Our target is a putative transcriptional regulator from Roseobacteraceae.

Here is its sequence: MSGDTTTDLRSDFIERMGLIAQGEGMPRSAGRMLALLIWDGEPIAFADLAATLQISRGNVSTSARLLEERGLVRRVSRPAERQDFFQIAPNAFLSMLNGTRVRIENAMGEIEKVLETLPAREQGPRTRLTEYAEFYRAIADGLQTAVDRLQSPGR

And here is the starting minibinder: DLEKVVAALRIALAAGDDESYDRFYAAFKAQYEEETGQDLDENDFQRVLYAFHAFKDDLDDDALAEAIGRLIKLLADGDDYTSDDLEDLLRELQ

A model of the two together, with the target as the first chain:
Amino acid sequence: MSGDTTTDLRSDFIERMGLIAQGEGMPRSAGRMLALLIWDGEPIAFADLAATLQISRGNVSTSARLLEERGLVRRVSRPAERQDFFQIAPNAFLSMLNGTRVRIENAMGEIEKVLETLPAREQGPRTRLTEYAEFYRAIADGLQTAVDRLQSPGR
Amino acid sequence: DLEKVVAALRIALAAGDDESYDRFYAAFKAQYEEETGQDLDENDFQRVLYAFHAFKDDLDDDALAEAIGRLIKLLADGDDYTSDDLEDLLRELQ
């Protein structure tokens, strides 16, 4: 009974995280693959990814490529093995934060450009855009705290 | 027929399903066996397909045909190679 429960939990986790990833704009198969690699931790061969996720071999190539390009997954070679293995990247969670950080910094930069040129008489927009930039700054500070937490030896 | 191999490759990159994978595999394998007289290991084929995904829409048909020919030679040499070697080859033709 207990051993079957762990297998069910793994499968449920993979499916739920695939749906969450899809809601955030990542293809569902890529999200399912990411969840599998987070759960297992060990390198998984290309053929085993296809079999475990029950997706096409072409879809494995597309999904793994997407994840590798985002720094979430890495290719791993093993001695005497001709096929590629894939594993969660050592800094995958920091890579996820970095993507969000770049977007936040870009948004703040755009707001600040407008504020530099906004006519003095436009007090309404000035006040609201200043609050908007402060909102993004608070998020950026929070992201830095998260980065520091993930890099702390005592985390 | 390199023209047919390139066409199958384009479909495999676009569709990403087992049918298009199998068609490209069959076409690439036939070309490989004709040129080398050796059987193609499917793991080597999977590495080839993975490398082409990195250059989806970056290469025209002439470049893809040249890439296929060069990859066949590299695979047939029987020396150790890495997936990075395949991607470096494709990058040269970009």

Every structure and every effect on binding that follows comes from a prediction, not from a measurement at the bench.

We begin with D18N/D22H, in the binder's second helix. By the model's reckoning, this variant is a far weaker binder than its parent, the starting design. In the parent, Asp18 rests on target Ser56 and hydrogen-bonds to the backbone of target Arg57, and both aspartates form salt bridges with that arginine. The variant cannot be placed with confidence, plausibly because asparagine and histidine offer the arginine no negative charge.

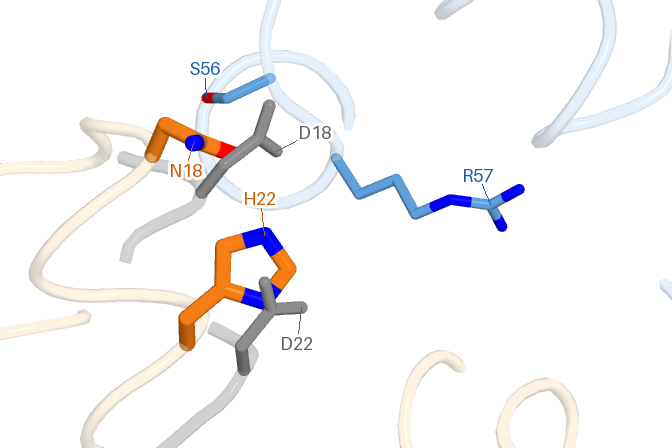
D18N/D22H beside target Ser56 and Arg57, with old side chains in gray, new ones in orange and target residues in blue. In every panel, a dashed line is a polar contact in that particular model; only those that persist from model to model count as bonds in the text.

The next step is Q46D, in helix 3. Q46D versus the parent, on predicted binding: advantage to the variant. The binder's Gln46 lies against target Phe46, and the aspartate keeps that contact while adding a salt bridge to target Arg57, the likely source of the gain. Nearby, binder Gly16 loses its backbone hydrogen bonds to the target, while binder Asp18 and Tyr21 gain hydrogen bonds to target Ser56 and Thr62, respectively. This variant becomes the parent.

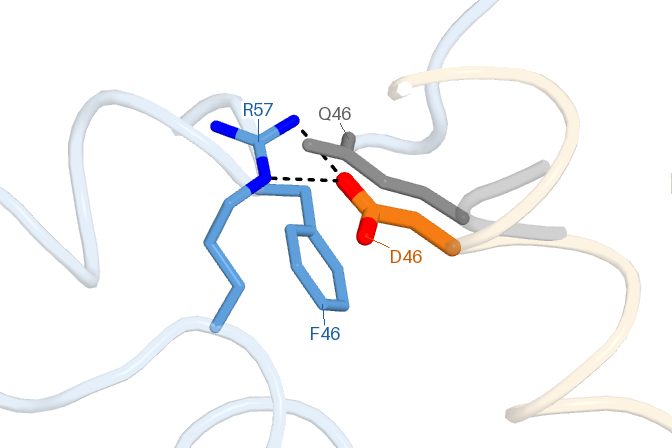
Q46D with target Phe46 and Arg57.

Further along that helix comes A51Q. Honestly, in the prediction this mutant looks like a step backward. Binder Ala51 only grazes target Arg65, and the glutamine only grazes target Arg75. Some hydrogen bonds appear elsewhere, but the neighboring binder Tyr50 loses those to target Ala64 and Arg65. The longer side chain may unsettle that tyrosine, and we keep the parent.

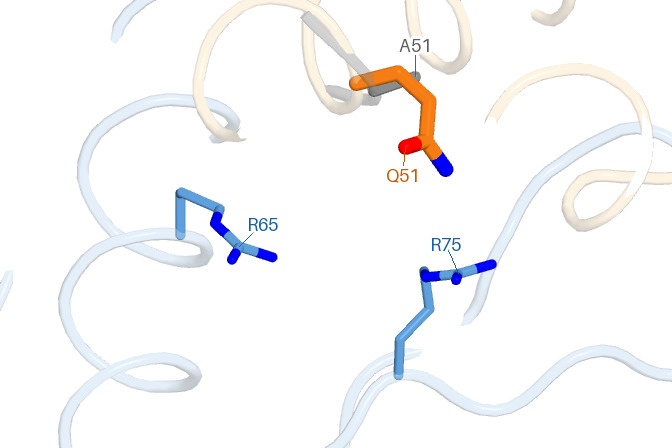
A51Q with target Arg65 and Arg75.

Now take D46G/A54M/Y81M. Relative to the parent, these substitutions make the modelled interaction much weaker, and no reliable complex emerges. In the parent, Asp46 engages target Phe46 and Arg57, Ala54 brushes target Arg65, and the loop residue Tyr81 leans on target Arg82. Glycine removes the salt-bridging side chain and may loosen the helix, but either methionine could share the blame.

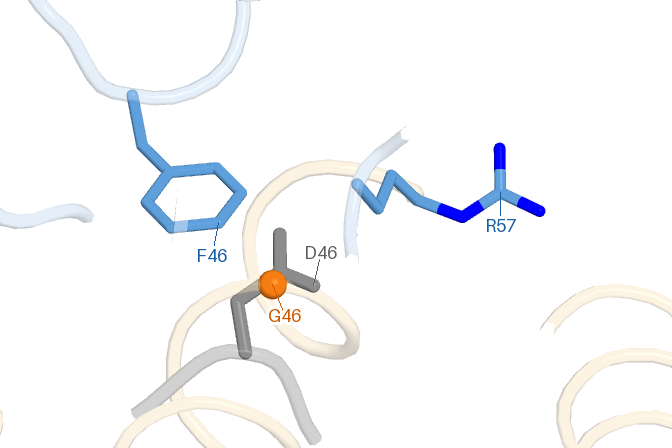
D46G with target Phe46 and Arg57.

Then we have R47Y, on its own. As a result of this substitution, predicted affinity falls sharply. From helix 3, the binder's Arg47 reaches into a target loop, bonding to the backbone of Glu81, lying along Arg82 and Gln83, and pairing with Asp84. Tyrosine has neither the charge nor the flexibility for that job, which probably explains why the model no longer settles on a binding mode.

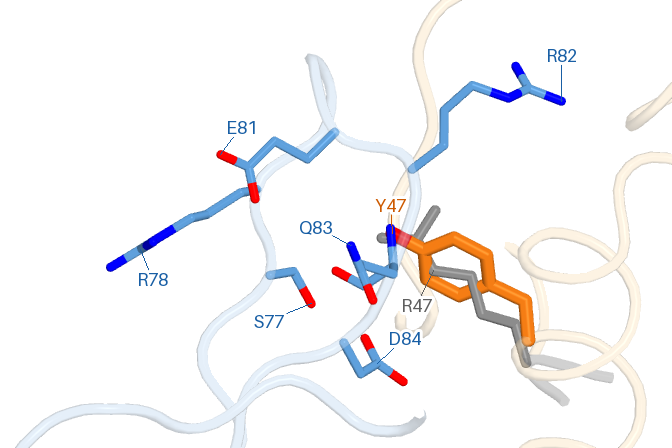
R47Y amid target Ser77, Arg78, Glu81, Arg82, Gln83 and Asp84.

The next step is D46V/S83W. By the model's reckoning, this variant binds far more weakly than the parent, with no trustworthy placement. Valine cannot reproduce the salt bridge from binder Asp46 to target Arg57. Binder Ser83, in helix 5, sits against target Arg75 and hydrogen-bonds to target Asp84, where tryptophan may simply be too big. We cannot separate the two effects.

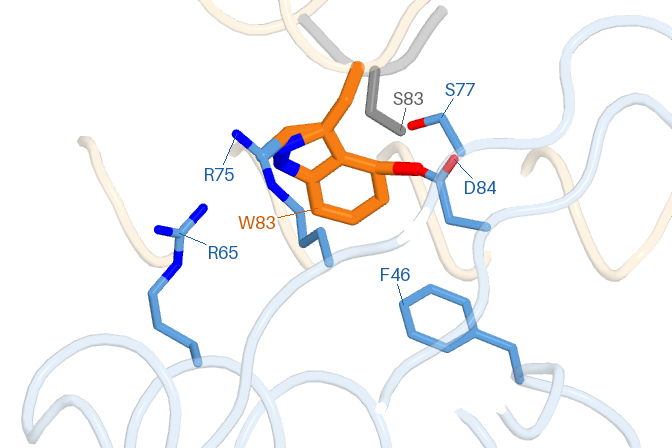
S83W with target residues including Arg75, Ser77 and Asp84.

Back in helix 3, consider Y50H/A51K. This pair versus the parent, on computed binding: a large advantage to the parent. Binder Tyr50 nestles among target Ser61, Ala64, Arg65, Arg75 and Phe86, and hydrogen-bonds to target Glu68. The variant has no convincing docked arrangement. Histidine probably fills that pocket poorly, while a lysine replacing binder Ala51 brings positive charge near the target's arginines.

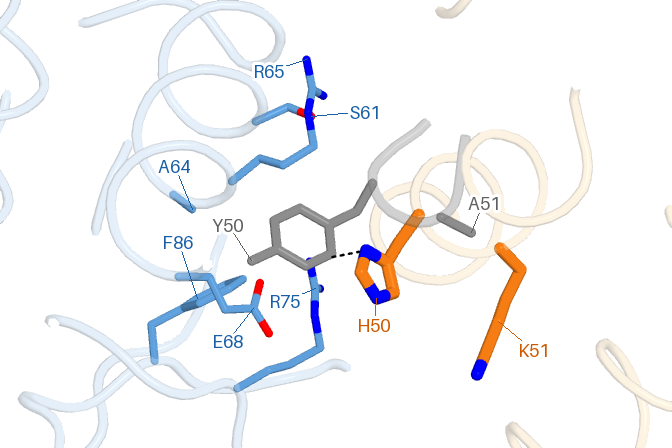
Y50H/A51K with target Ser61, Ala64, Arg65, Glu68, Arg75 and Phe86.

Next is R47G/L49R/G78N. Honestly, the modelled mutant looks like a major setback, and its position on the target is uncertain. In the parent, Arg47 holds the target loop, Leu49 rests on target Ser61, and Gly78 just reaches target Arg82. Stripping away the binder's arginine is the obvious suspect after R47Y, although the other substitutions may hurt too.

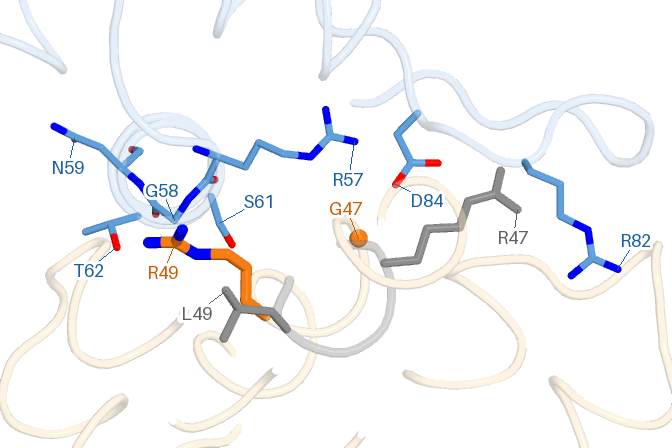
R47G/L49R laid onto the parent's pose, with target residues including Arg57, Ser61, Arg82 and Asp84.

That brings us to G16S/E42Q/A54K. Relative to the parent, this set makes the predicted interaction stronger. Binder Ser16 brushes target Thr62 and Arg65, where glycine had no steady contact, and binder Gln42 settles against target Arg57, which the glutamate hardly met. Where alanine grazed target Arg65, Lys54 forms a salt bridge with target Glu68, though close to the like charge of target Arg75. Binder Tyr21 also trades its hydrogen bond to target Thr62 for contact with Arg57. No single substitution can claim the gain, and all three pass into the new parent.

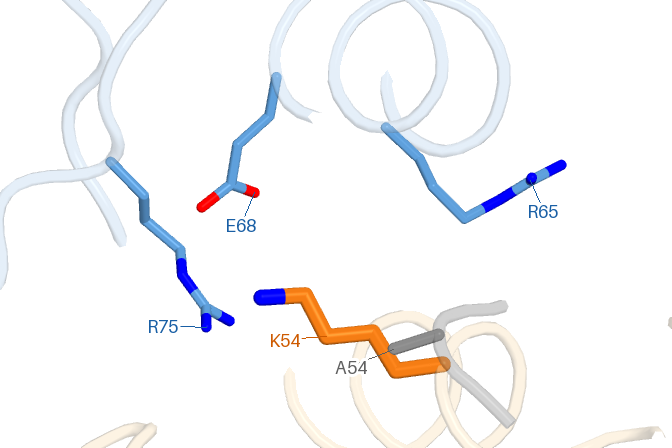
A54K with target Arg65, Glu68 and Arg75.

Now D44E, in helix 3. As a result of this substitution, expected affinity roughly holds. Binder Asp44 already forms a salt bridge with target Arg82, and glutamate keeps it while lying more fully against the arginine. Apparently either acid serves, and the extra length buys little. The parent stays.

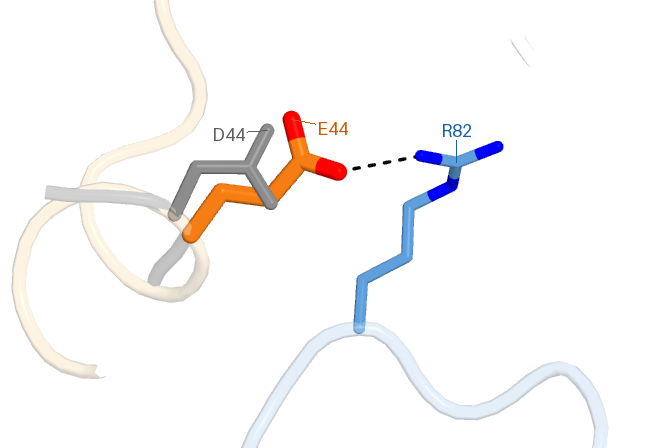
D44E with target Arg82.

The following step is Q42S/L75I. By the model's reckoning, this variant is about as good a binder as the parent. Serine gives up most of binder Gln42's contact with target Arg57, and in helix 4, isoleucine loses the backbone hydrogen bond from binder Leu75 to target Arg82. New contacts may compensate, including those of binder Leu49 and Tyr50 with target Ser61. The binder's Lys54 salt bridge also disappears, suggesting it is dispensable. Neither substitution is kept.

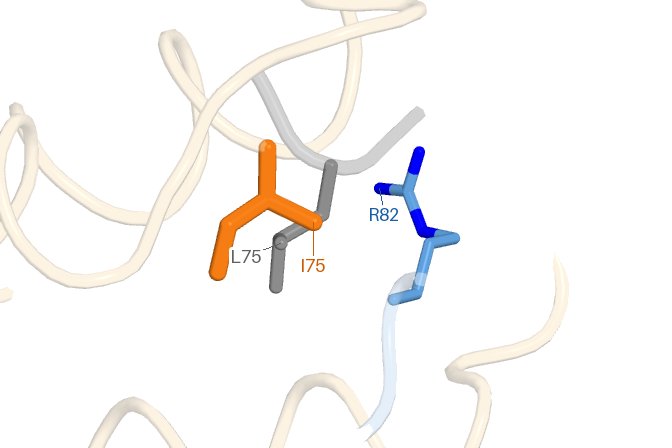
L75I with target Arg82.

We turn to Y21F/H53L, in helices 2 and 3. This variant versus the parent, on predicted binding: advantage to the variant. Binder Tyr21 lies on target Arg57 and Gly58, whereas phenylalanine covers Gly58 and Thr62. Binder His53 hydrogen-bonds to target Arg65, whereas leucine sits on target Ser61 and Thr62. So both nonpolar side chains converge on a stretch of target helix whose small residues plausibly let them fit closely. We cannot say which matters more, and both go forward into the new parent.

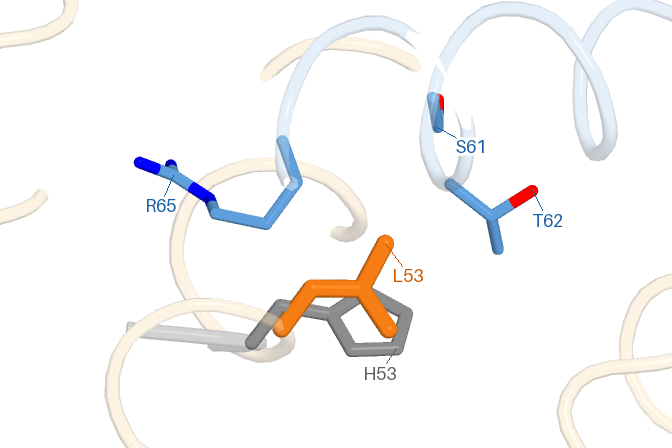
H53L with target Ser61, Thr62 and Arg65.

Then comes R47S/L53I/Y81E. Honestly, by prediction this mutant looks like a long step backward. Binder Ser47 scarcely reaches the target loop, giving up the arginine's hydrogen bonds to target Ser77 and Glu81 and its salt bridge to target Asp84. Binder Ile53 keeps leucine's contacts and adds target Arg65, while binder Glu81 loses tyrosine's faint touch on target Arg78. The contacts point mainly to position 47, though this step does not isolate it.

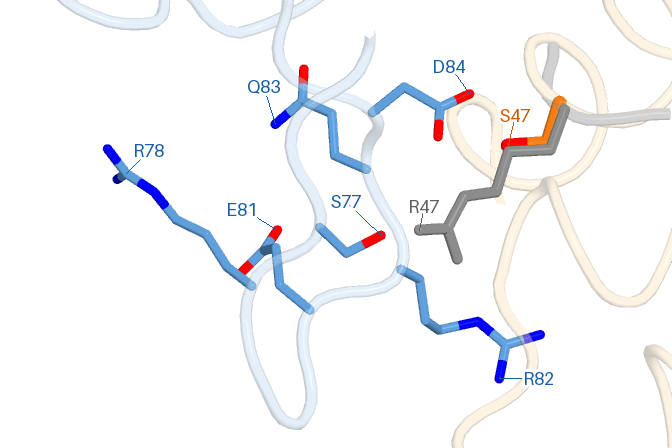
R47S amid target Ser77, Arg78, Glu81, Arg82, Gln83 and Asp84.

Next, Q42F/L53S/S83E. Relative to the parent, these substitutions make the computed interaction far weaker, leaving no dependable structure to inspect. Phenylalanine replaces the binder glutamine lying on target Arg57, and serine removes the leucine's cover over target Ser61 and Thr62. Binder Ser83 hydrogen-bonds to target Asp84, so a glutamate there could face a like charge. Any of these might contribute.

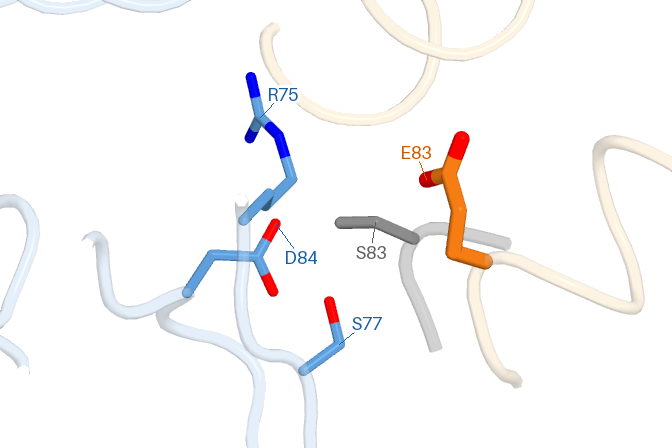
S83E with target Arg75, Ser77 and Asp84.

Now consider D46E/R47Y. As a result of this pair, predicted affinity drops steeply, and the model cannot dock the binder with any assurance. Glutamate retains the charge that binder Asp46 presents to target Arg57, although with a longer reach. Tyrosine again removes the binder's salt bridge to target Asp84. Since R47Y alone has the same effect in an earlier parent, we learn little about the glutamate.

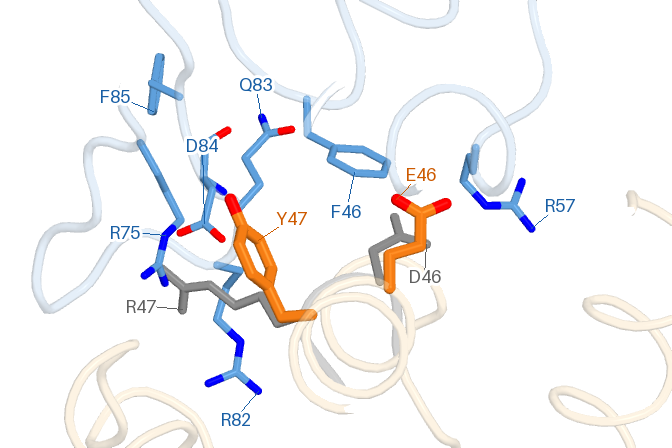
D46E/R47Y laid onto the parent's pose, with target residues including Phe46, Arg57, Arg82 and Asp84.

Another step brings I11A/K54G. By the model's reckoning, the variant binds about as well as the parent. Binder position 11, in helix 1, makes no steady target contact with either side chain. Lys54 in this parent rests on target Arg65 but no longer pairs with target Glu68, and glycine merely skims target Arg65 and Glu69. The lysine therefore seems to add little here, but the parent stays.

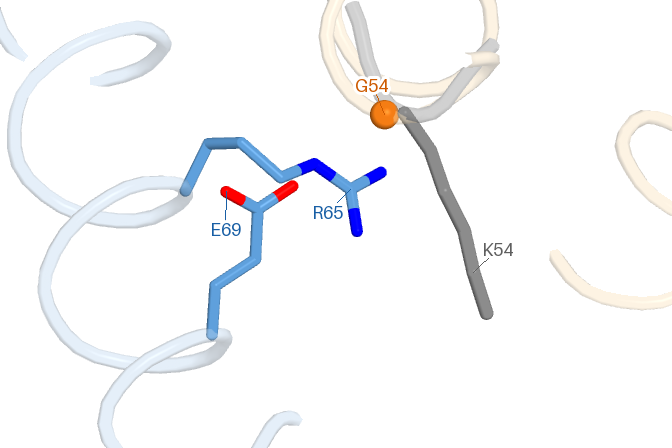
K54G with target Arg65 and Glu69.

Now we take Q42E/L53H, which restores two starting residues. This variant versus the parent, on modelled binding: advantage to the parent. Binder Glu42 loses most of glutamine's contact with target Arg57, despite its complementary charge. Binder His53 keeps leucine's partners, adds target Arg65 and hydrogen-bonds to target Ser61, but binder Phe21 comes off target Thr62, and binder Asp41 and Asn43 lose contacts with target Arg82. Those losses may outweigh the new hydrogen bond.

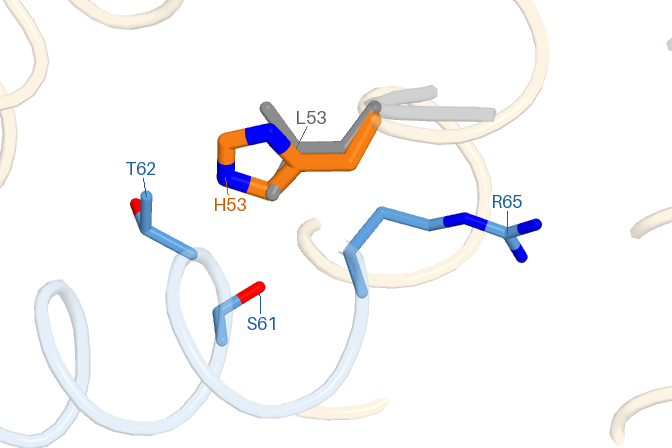
L53H with target Ser61, Thr62 and Arg65.

The best design overall therefore carries G16S/Y21F/E42Q/Q46D/H53L/A54K. It is predicted to bind far better than the start, with a confidently modelled interface.

Here is its sequence: DLEKVVAALRIALAASDDESFDRFYAAFKAQYEEETGQDLDQNDFDRVLYAFLKFKDDLDDDALAEAIGRLIKLLADGDDYTSDDLEDLLRELQ

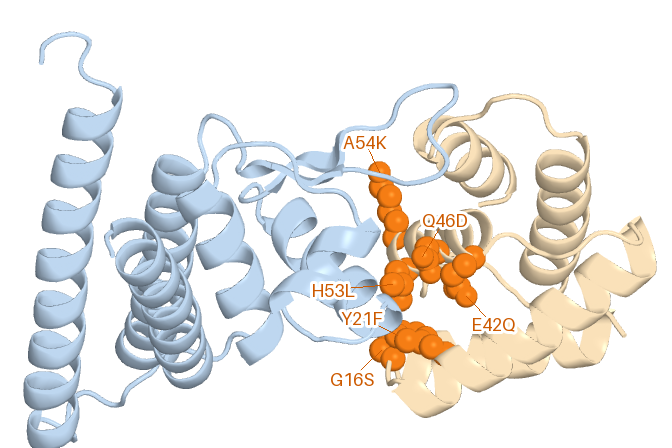
The final complex, with the target in pale blue, the binder in pale orange and side chains that differ from the start as orange spheres.

So what does this target want? The predictions favor an interface built on the binder's helix 3. Position 47 calls for arginine, reaching into the target loop around Asp84. Position 46 does better with aspartate than with glutamine, apparently by pairing with target Arg57. Tyrosine at 50 fills the pocket beside target Arg65 and Phe86, although its only replacement comes with a second substitution.

Around that core, the favored design meets the target's arginines with acids: binder Asp41 and Asp44 face target Arg82, and binder Asp84 and Glu87 face target Arg75. It keeps the binder's Asp18 and Asp22 and its small, polar Ser83, and sets the nonpolar pair Phe21 and Leu53 over target Gly58, Ser61 and Thr62. Binder positions 11, 42, 54 and 75 appear to allow some variation, and 44 takes either acid.

The predictions argue against replacing binder Arg47 or enlarging Ala51. More tentatively, because the evidence comes from combined substitutions, they also disfavor neutralizing both aspartates at 18 and 22, putting glycine or valine at 46, making 53 polar, or placing a bulky or acidic side chain at 83.